Designing a minibinder against UPF0235 protein ThorAB25_04680

Target sequence, from Candidatus Thorarchaeota: MDTYNLEPMVNAIWETARGTLLRIIVRPNSKEKNFLAHITPEAILVNLRGPAREGKANSELLKKLSKLLNISTSEISLVAGHKSREKTMLIVGMSAEELTNKLMNVT

Starting binder, 78 residues: SEEAERKKEYAKKLLRELKAKGMSESEQYKNTARQLKNAVDDAEGEDPSQIIFAYELFAERLEQILEEVEEEEEEAEQ

Structure prediction before any mutation:
């Protein structure tokens, strides 16, 4: 049994009965044009213009993630980290494998 | 709310079980523990149903990790 040879983003992405969770670390107050900065086994790192703990930055995250994944914002929820640069998002209607492939294909 | 507190305590119980099994240095444990802490920190400003939902999701993840650890222990004993 393959018990601990996990997907490349196993600590960043995992499936639940309600959808796929994605761990994000925000680089706040960024002037970088690119939204997606890095993919690591632990999280995706993203650039946002706003500070991490404000509602406008959370709205910016949802909008940019929706565009990156080509899905409606209604399919993305911020589950935890509203006041933190470390955020957990729920993506509905997409498996962990599908999400991993999408993220790896846009880098 | 009483339901949110129950769900939070259940998730914390699962964290304690994983720590007792030696998982506190694993990245899976550390990341989930931080995510749960972030959900607890959110509780002041968020709708209770959203907070309950977050606790349930993280408890599900912790259950998955615990099941994997227990399977590995059973295999190692054989």
């Amino acid at each position: 049994m393959d018990t601990y040879n996990l997907e490349p983003m196993v600590n960043a992405i995992w499936e639940t009965a309600r959808g796929t969770l994605l761990r994000i670390i925000v680089r706040p107050n960024s002037k970088e044009k690119n939204f997606l900065a890095h993919i690591t086994p632990e999280a995706i790192l993203v650039n946002l213009r706003g500070p991490a703990r404000e509602g406008k930055a959370n709205s910016e995250l949802l909008k940019k993630l929706s565009k990156l994944l080509n899905i409606s914002t209604s399919e993305i929820s911020l589950v935890a980290g509203h006041k933190s640069r470390e955020k957990t998002m729920l993506i509905v209607g997409m498996s962990a494998e599908e999400l991993t492939n999408k993220l790896m294909n846009v880098t | 709310s009483e339901e949110a507190e129950r769900k939070k305590e259940y998730a914390k119980k699962l964290l304690r079980e994983l720590k007792a099994k030696g998982m506190s240095e694993s990245e899976q444990y550390k990341n989930t523990a931080r995510q749960l802490k972030n959900a607890v920190d959110d509780a002041e400003g968020e709708d209770p149903s959203q907070i309950i939902f977050a606790y349930e999701l993280f408890a599900e993840r912790l259950e998955q990790i615990l099941e994997e650890v227990e399977e590995e222990e059973e295999e190692a004993e054989q």

The site on the target was a patch of strands bordered by loops. The strands offered nonpolar side chains, including W14, L21, V79 and L90, alongside polar R23, E86 and T88. The target's loops supplied A17 and R18, E42, and the stretch from G81 to S84. Helix 2 of the starting binder made many of the polar contacts, while helix 3 lay against the nonpolar residues and reached target R18.

Every structure here was computed, and every statement about binding was inferred from those models rather than measured. Each design was compared with the template, meaning the best design up to that point. Below, target residues are labelled as such, and all others belong to the binder.

1. N38T and Q64F together were predicted to weaken binding greatly. In the template, N38 in helix 2 touched target G81 and hydrogen-bonded to the backbone of target E86, while Q64 in helix 3 bonded to the backbone of target E15. With both amides replaced, the binder could not be placed reliably. Losing those bonds was a plausible cause, but this design could not separate the two edits, and neither was kept.

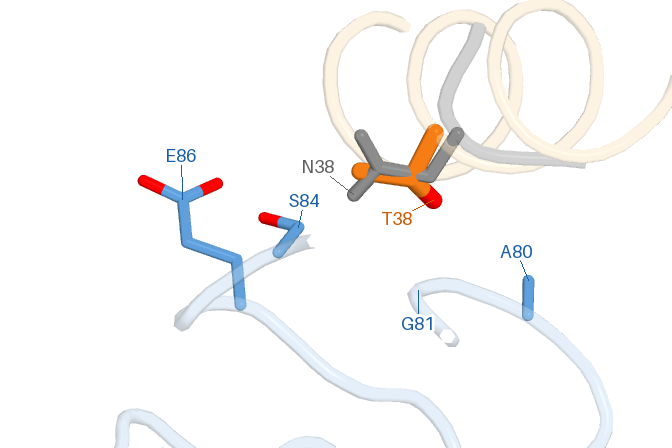
N38T beside target A80, G81, S84 and E86, with the old side chain in gray, the new one in orange and target residues in blue. The close-ups each come from a single predicted structure, whose polar contacts are dashed; the discussion ignores those that don't recur across predictions.

2. With L57Y in helix 3, the modelled interface deteriorated sharply. Leucine had rested against target T16, R18, L21 and V79, and tyrosine kept these partners while adding target L90. Elsewhere, Q50 gained a hydrogen bond to target H82 and E46 lost contact with it. The larger ring may have shifted how the binder sat, so the extra contacts did not amount to a better fit. Leucine stayed.

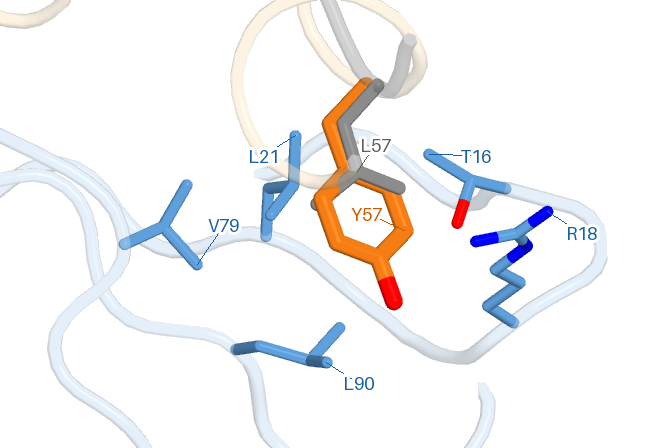
L57Y among target T16, R18, L21, V79 and L90.

3. E46Q, in the loop between helices 2 and 3, left predicted binding about the same. Glutamine lay against target H82 just as glutamate had, which suggested that this contact did not need a negative charge. The template was unchanged.

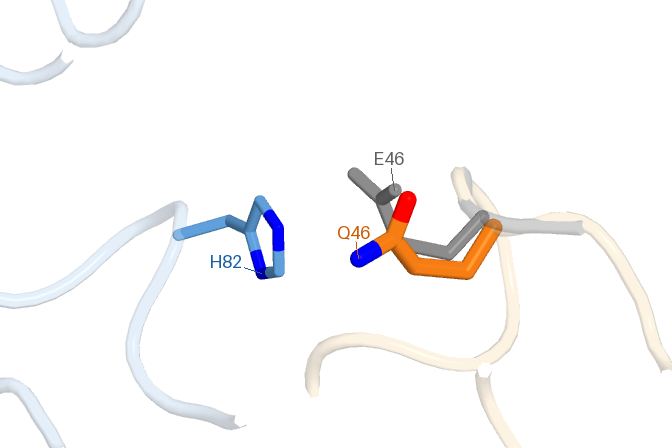
E46Q next to target H82.

4. D42Q in helix 2 was expected to hurt badly. Aspartate had hydrogen-bonded to the backbone of target G81 and H82, and had both touched and bonded to the histidine side chain. The variant had no dependable binding position. A short carboxylate is well suited to accepting hydrogen bonds from a loop, and the longer, neutral glutamine probably could not reproduce that arrangement. The edit was dropped.

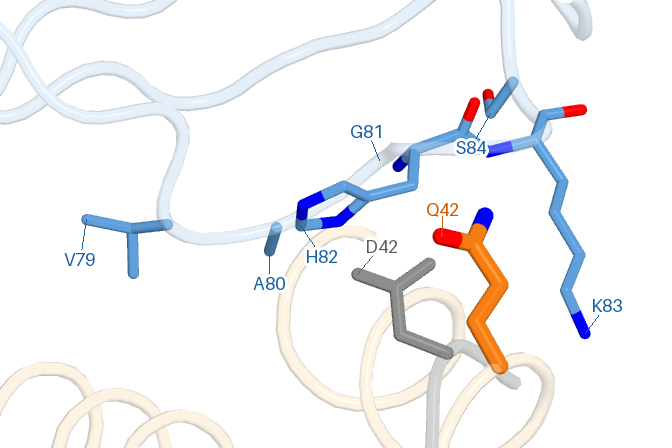
D42Q laid onto the template's pose, beside the target stretch from V79 to S84.

5. N38T on its own was predicted to weaken binding. Threonine touched target A80, giving up asparagine's contact with target G81 and its bond to the backbone of target E86. A39 also met target A80, but D41, E46 and A54 lost their respective contacts with target K83, H82 and V79. The branched side chain seemed to fit this spot less well and was not kept. The setback was milder than in design 1, implying that Q64F had added to the harm there.

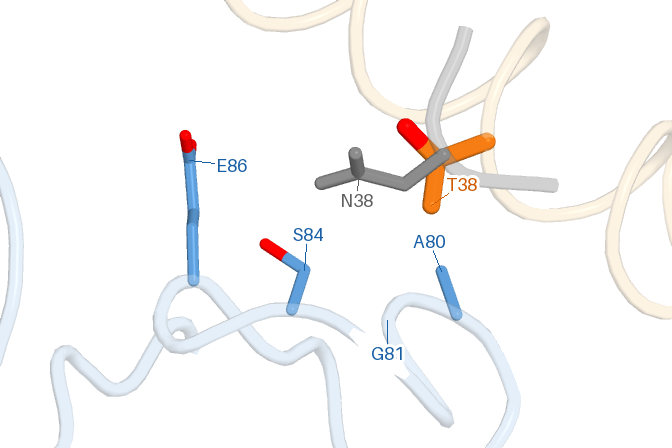
N38T with target A80, G81, S84 and E86.

6. Pairing Q28F with D42G, both in helix 2, made the modelled interface far worse. Q28 had only grazed target V10 and N11, whereas D42 had held the target loop at G81 and H82. No trustworthy complex emerged, and both edits were discarded. Glycine has no side chain to make aspartate's bonds, so it was the likelier culprit, although Q28F could not be cleared.

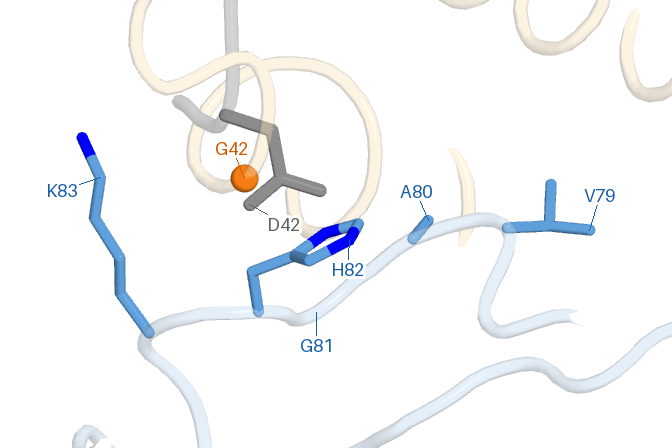
D42G superimposed on the template's pose, near target V79, A80, G81, H82 and K83.

7. D42T with A54V was expected to hurt severely. The model could not settle on a placement for the binder. Threonine lacks the carboxylate that had engaged target G81 and H82, and valine added bulk in helix 3 where alanine already touched target V79. Either change might have been responsible, and the template took neither.

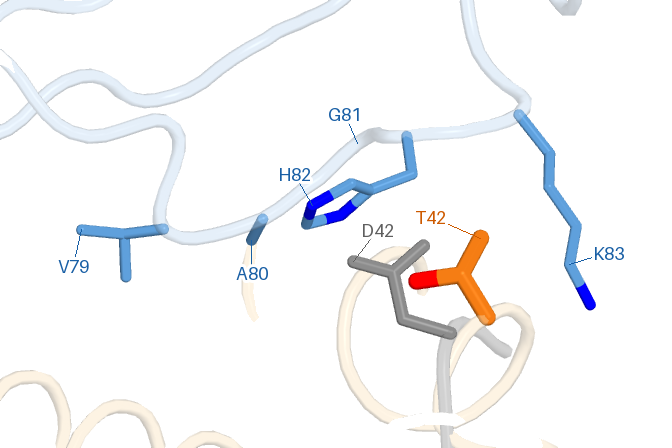
D42T placed on the template's pose, alongside target residues V79 to K83.

8. E60S in helix 3 weakened predicted binding. Glutamate had lain along target T16 and hydrogen-bonded to the backbone of target A17, but serine made no lasting contact. Q35 and F58 also came away from target W14. Serine was presumably too short to span the gap, and glutamate was retained.

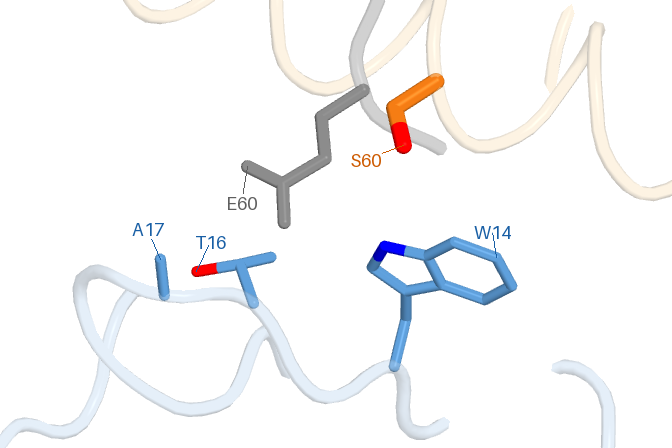
E60S near target W14, T16 and A17.

9. L57F caused a large deterioration of the modelled interface. Like tyrosine, phenylalanine kept leucine's partners and added target L90, while E46 parted from target H82. Since this ring carries no hydroxyl, the two results pointed to aromatic size or shape as the shared problem. Leucine again remained.

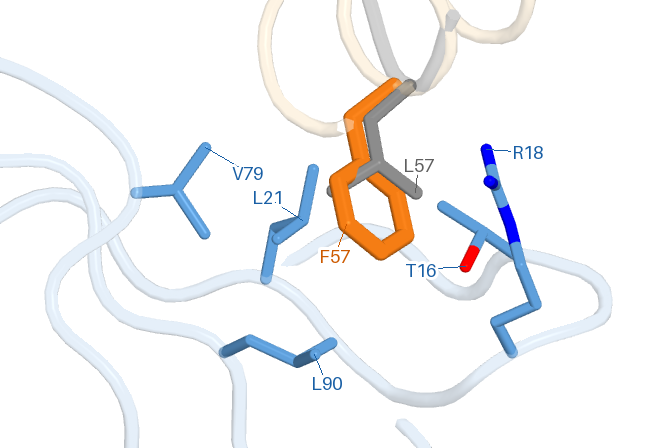
L57F surrounded by target T16, R18, L21, V79 and L90.

10. D42A was predicted to weaken binding greatly. A methyl group cannot make aspartate's hydrogen bonds to target G81 and H82, and the variant found no convincing position on the target. Both a longer amide and a small nonpolar group had now fared badly as single edits, suggesting that this loop called for aspartate's combination of charge and reach. D42 stayed.

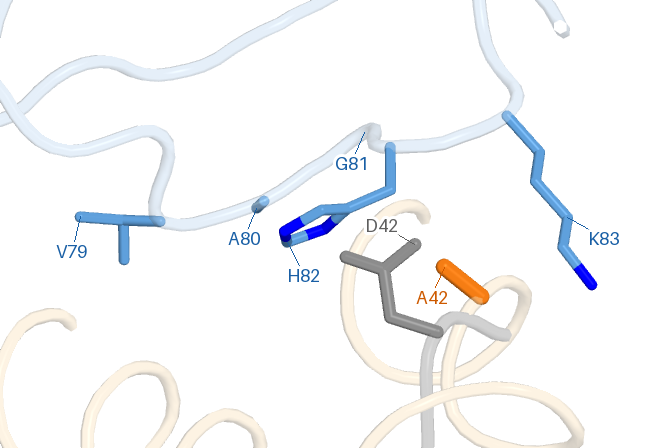
D42A overlaid on the template's pose, with target V79, A80, G81, H82 and K83.

11. E75F, near the far end of helix 3, was expected neither to help nor to hurt. Neither side chain made a persistent contact with the target, so the new ring apparently had nothing to bury itself against. It was not carried forward.

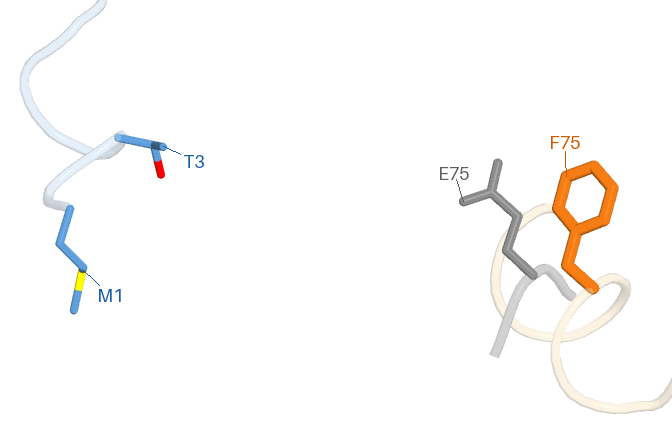
E75F shown with target M1 and T3.

12. With F53Q in helix 3, the modelled interface improved. Phenylalanine had pressed against target R18 and L90, whereas glutamine only brushed those residues and target V79. The backbone hydrogen bond from D41 to target K83 also disappeared. These contacts did not explain the gain, though a flexible polar side chain may have been easier to accommodate beside the arginine. This design became the template.

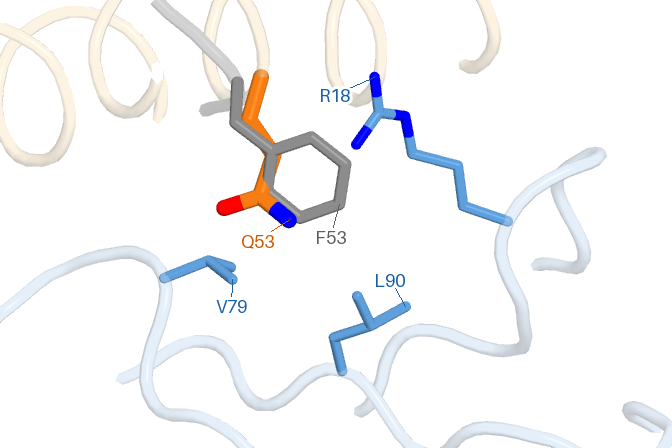
F53Q beside target R18, V79 and L90.

13. N31H and N38S, both in helix 2, were together expected to hurt. Histidine rested on target R23 and E42 but lacked asparagine's hydrogen bond to the latter. Serine bonded to the backbone of target G81, where N38 had made only light contact in this template, and E56 gained packing against target R18. The new contacts seemingly did not repay what was lost, but neither edit could be blamed alone. Both were left behind.

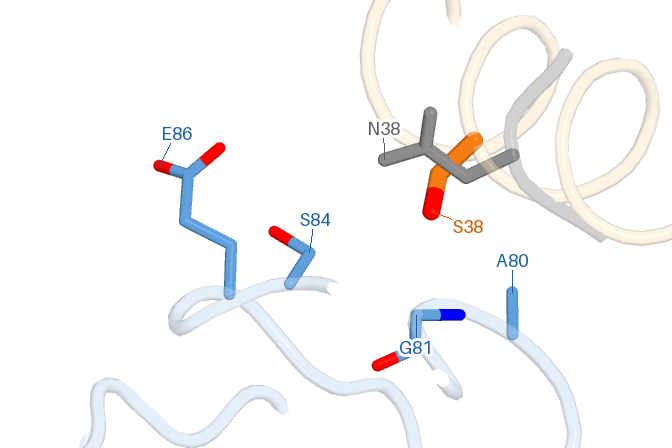
N38S among target A80, G81, S84 and E86.

14. R61K in helix 3 was predicted to strengthen binding. Lysine lay against target W14 as arginine had, and the differences appeared elsewhere. Q28 now touched target W14 and bonded to the backbone of target V10, while N31 bonded to the backbone of target N11. In exchange, L57 left target L21 and Q64 lost its bond to target E15. The slimmer lysine may have let helix 2 settle closer to the tryptophan. R61K joined F53Q in the template.

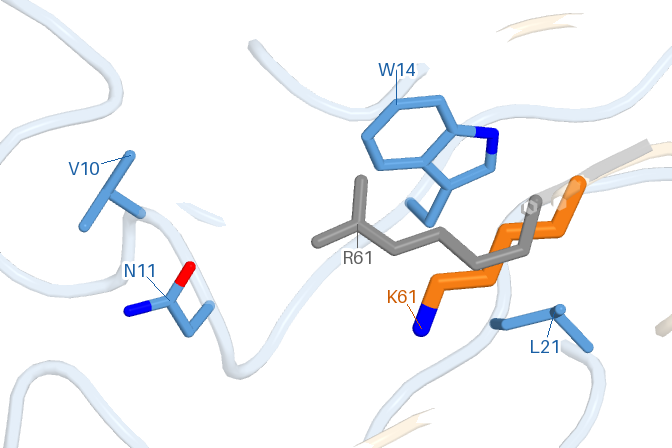
R61K with target V10, N11, W14 and L21.

15. Q35F in helix 2 made the modelled interface deteriorate steeply. Glutamine's hydrogen bond to target T88 gave way to ring contacts with target V79, A80 and T88. L57 regained target L21, but F58 lost it, and Q28 lost its hold on target V10 and W14. The ring probably crowded the interface while depriving the threonine hydroxyl of a partner. Glutamine was kept.

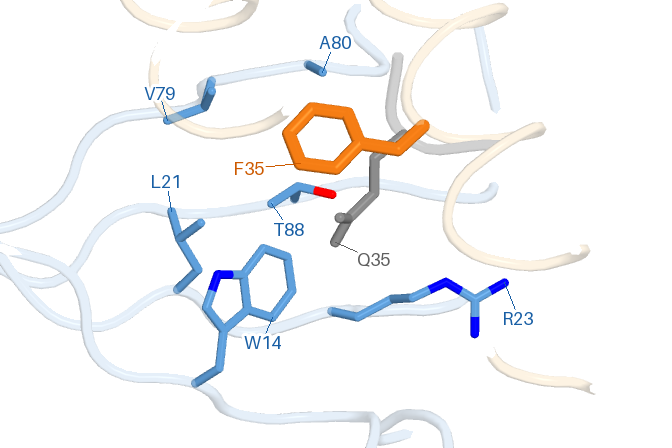
Q35F amid target W14, L21, R23, V79, A80 and T88.

16. K61L was expected to hurt a great deal. Leucine still touched target W14, and Q64 recovered its bond to the backbone of target E15. However, Q28 separated from target V10 and W14, and F58 from target L21. Arginine, lysine and leucine had all reached the tryptophan, so contact alone could not account for their order. A slender, positively charged chain may have suited the ring and its surroundings best, and lysine stayed.

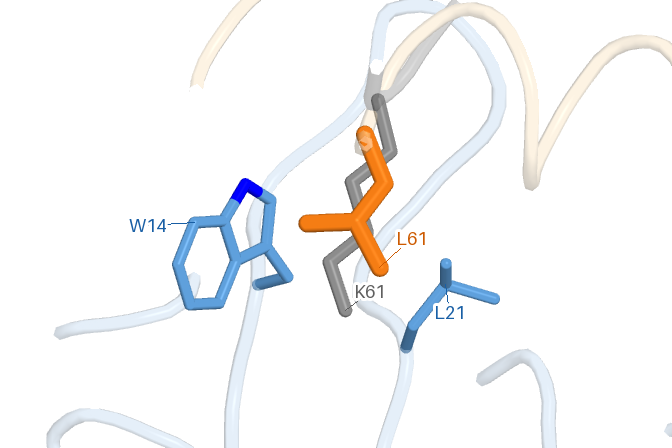
K61L next to target W14 and L21.

17. R34N with E46N made little difference to predicted binding. R34 in helix 2 had formed a salt bridge with target E86, and E46 had leaned on target H82; the shorter asparagines scarcely reached either partner. N31 also lost its bond to target N11. Removing the repulsion between R34 and nearby target R23 may have offset these losses, or the contacts may have mattered little. The template stood.

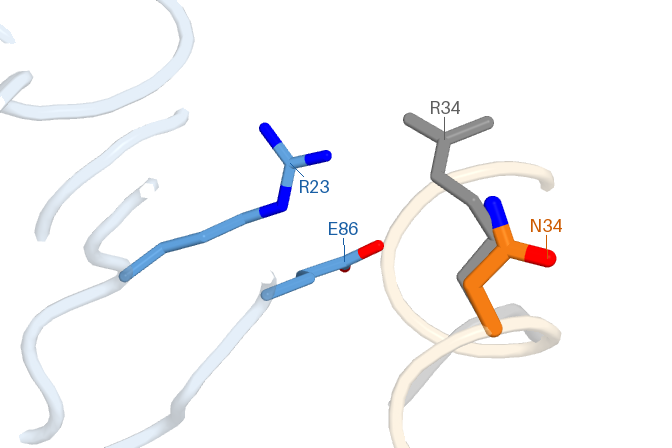
R34N near target R23 and E86.

18. D41E with E46Q left the modelled interface about as good as before. In this template, D41 in helix 2 again made a backbone hydrogen bond with target K83, which glutamate merely skimmed. Q46 kept the contact with target H82 and added a hydrogen bond to it. The loss and gain may have cancelled, or both may have been minor. Neither edit was adopted.

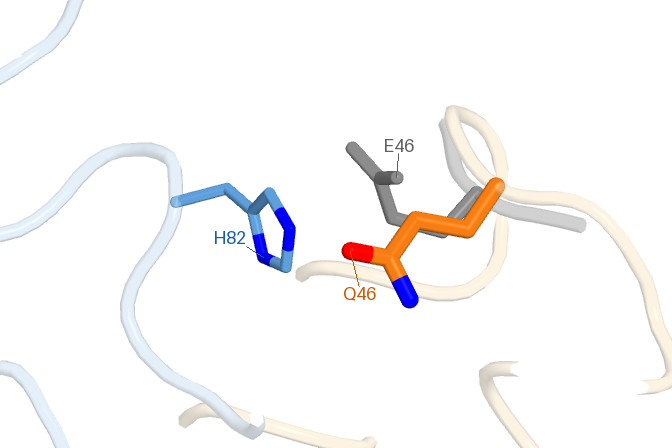
E46Q alongside target H82.

19. E27S with E68M was predicted to strengthen binding. E27 in helix 2 had touched target N11 but held its negative charge close to target E42, while neutral serine only grazed the two. In helix 3, E68 had hardly reached target W14, and methionine settled against it. Relief of repulsion and better cover for the tryptophan were both reasonable explanations, though their shares could not be separated. Both edits were kept.

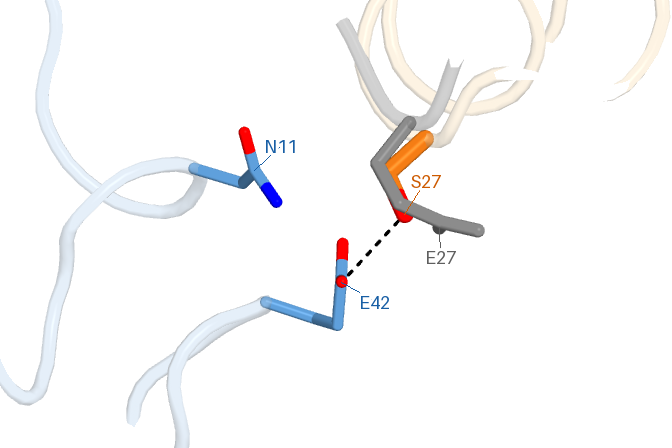
E27S beside target N11 and E42.

Design 19 was the best overall, carrying E27S, F53Q, R61K and E68M. Its interface was modelled with confidence, and it was predicted to bind far better than the starting binder.

Final sequence: SEEAERKKEYAKKLLRELKAKGMSESSQYKNTARQLKNAVDDAEGEDPSQIIQAYELFAEKLEQILEMVEEEEEEAEQ

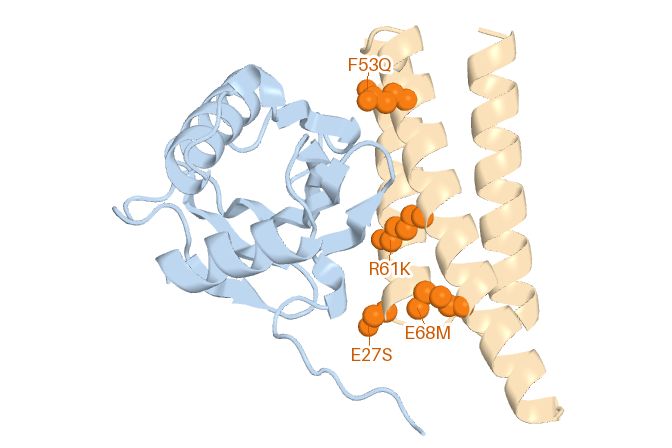
The whole final complex, with the target in pale blue, the binder in pale orange and the side chains that differ from the start as orange spheres.

The predictions favored a binder with polar anchors on helix 2: above all aspartate at 42 for the target's G81 and H82 loop, then glutamine at 35 for target T88 and asparagine at 38 near target E86. On helix 3 they favored leucine at 57, glutamine over phenylalanine at 53, glutamate at 60 to reach the backbone of target A17, and lysine at 61 against target W14. In the final model Q64, I65 and M68 also covered that tryptophan, A54 and F58 lay against target V79, and position 27 no longer set an acid beside target E42. Positions 34, 41, 46 and 75 tolerated the edits tried. The changes to avoid, by these predictions, were replacing D42, shortening E60 to serine, using threonine at 38 or leucine at 61, and placing aromatic rings at 35 or 57, even though those rings touched more of the target.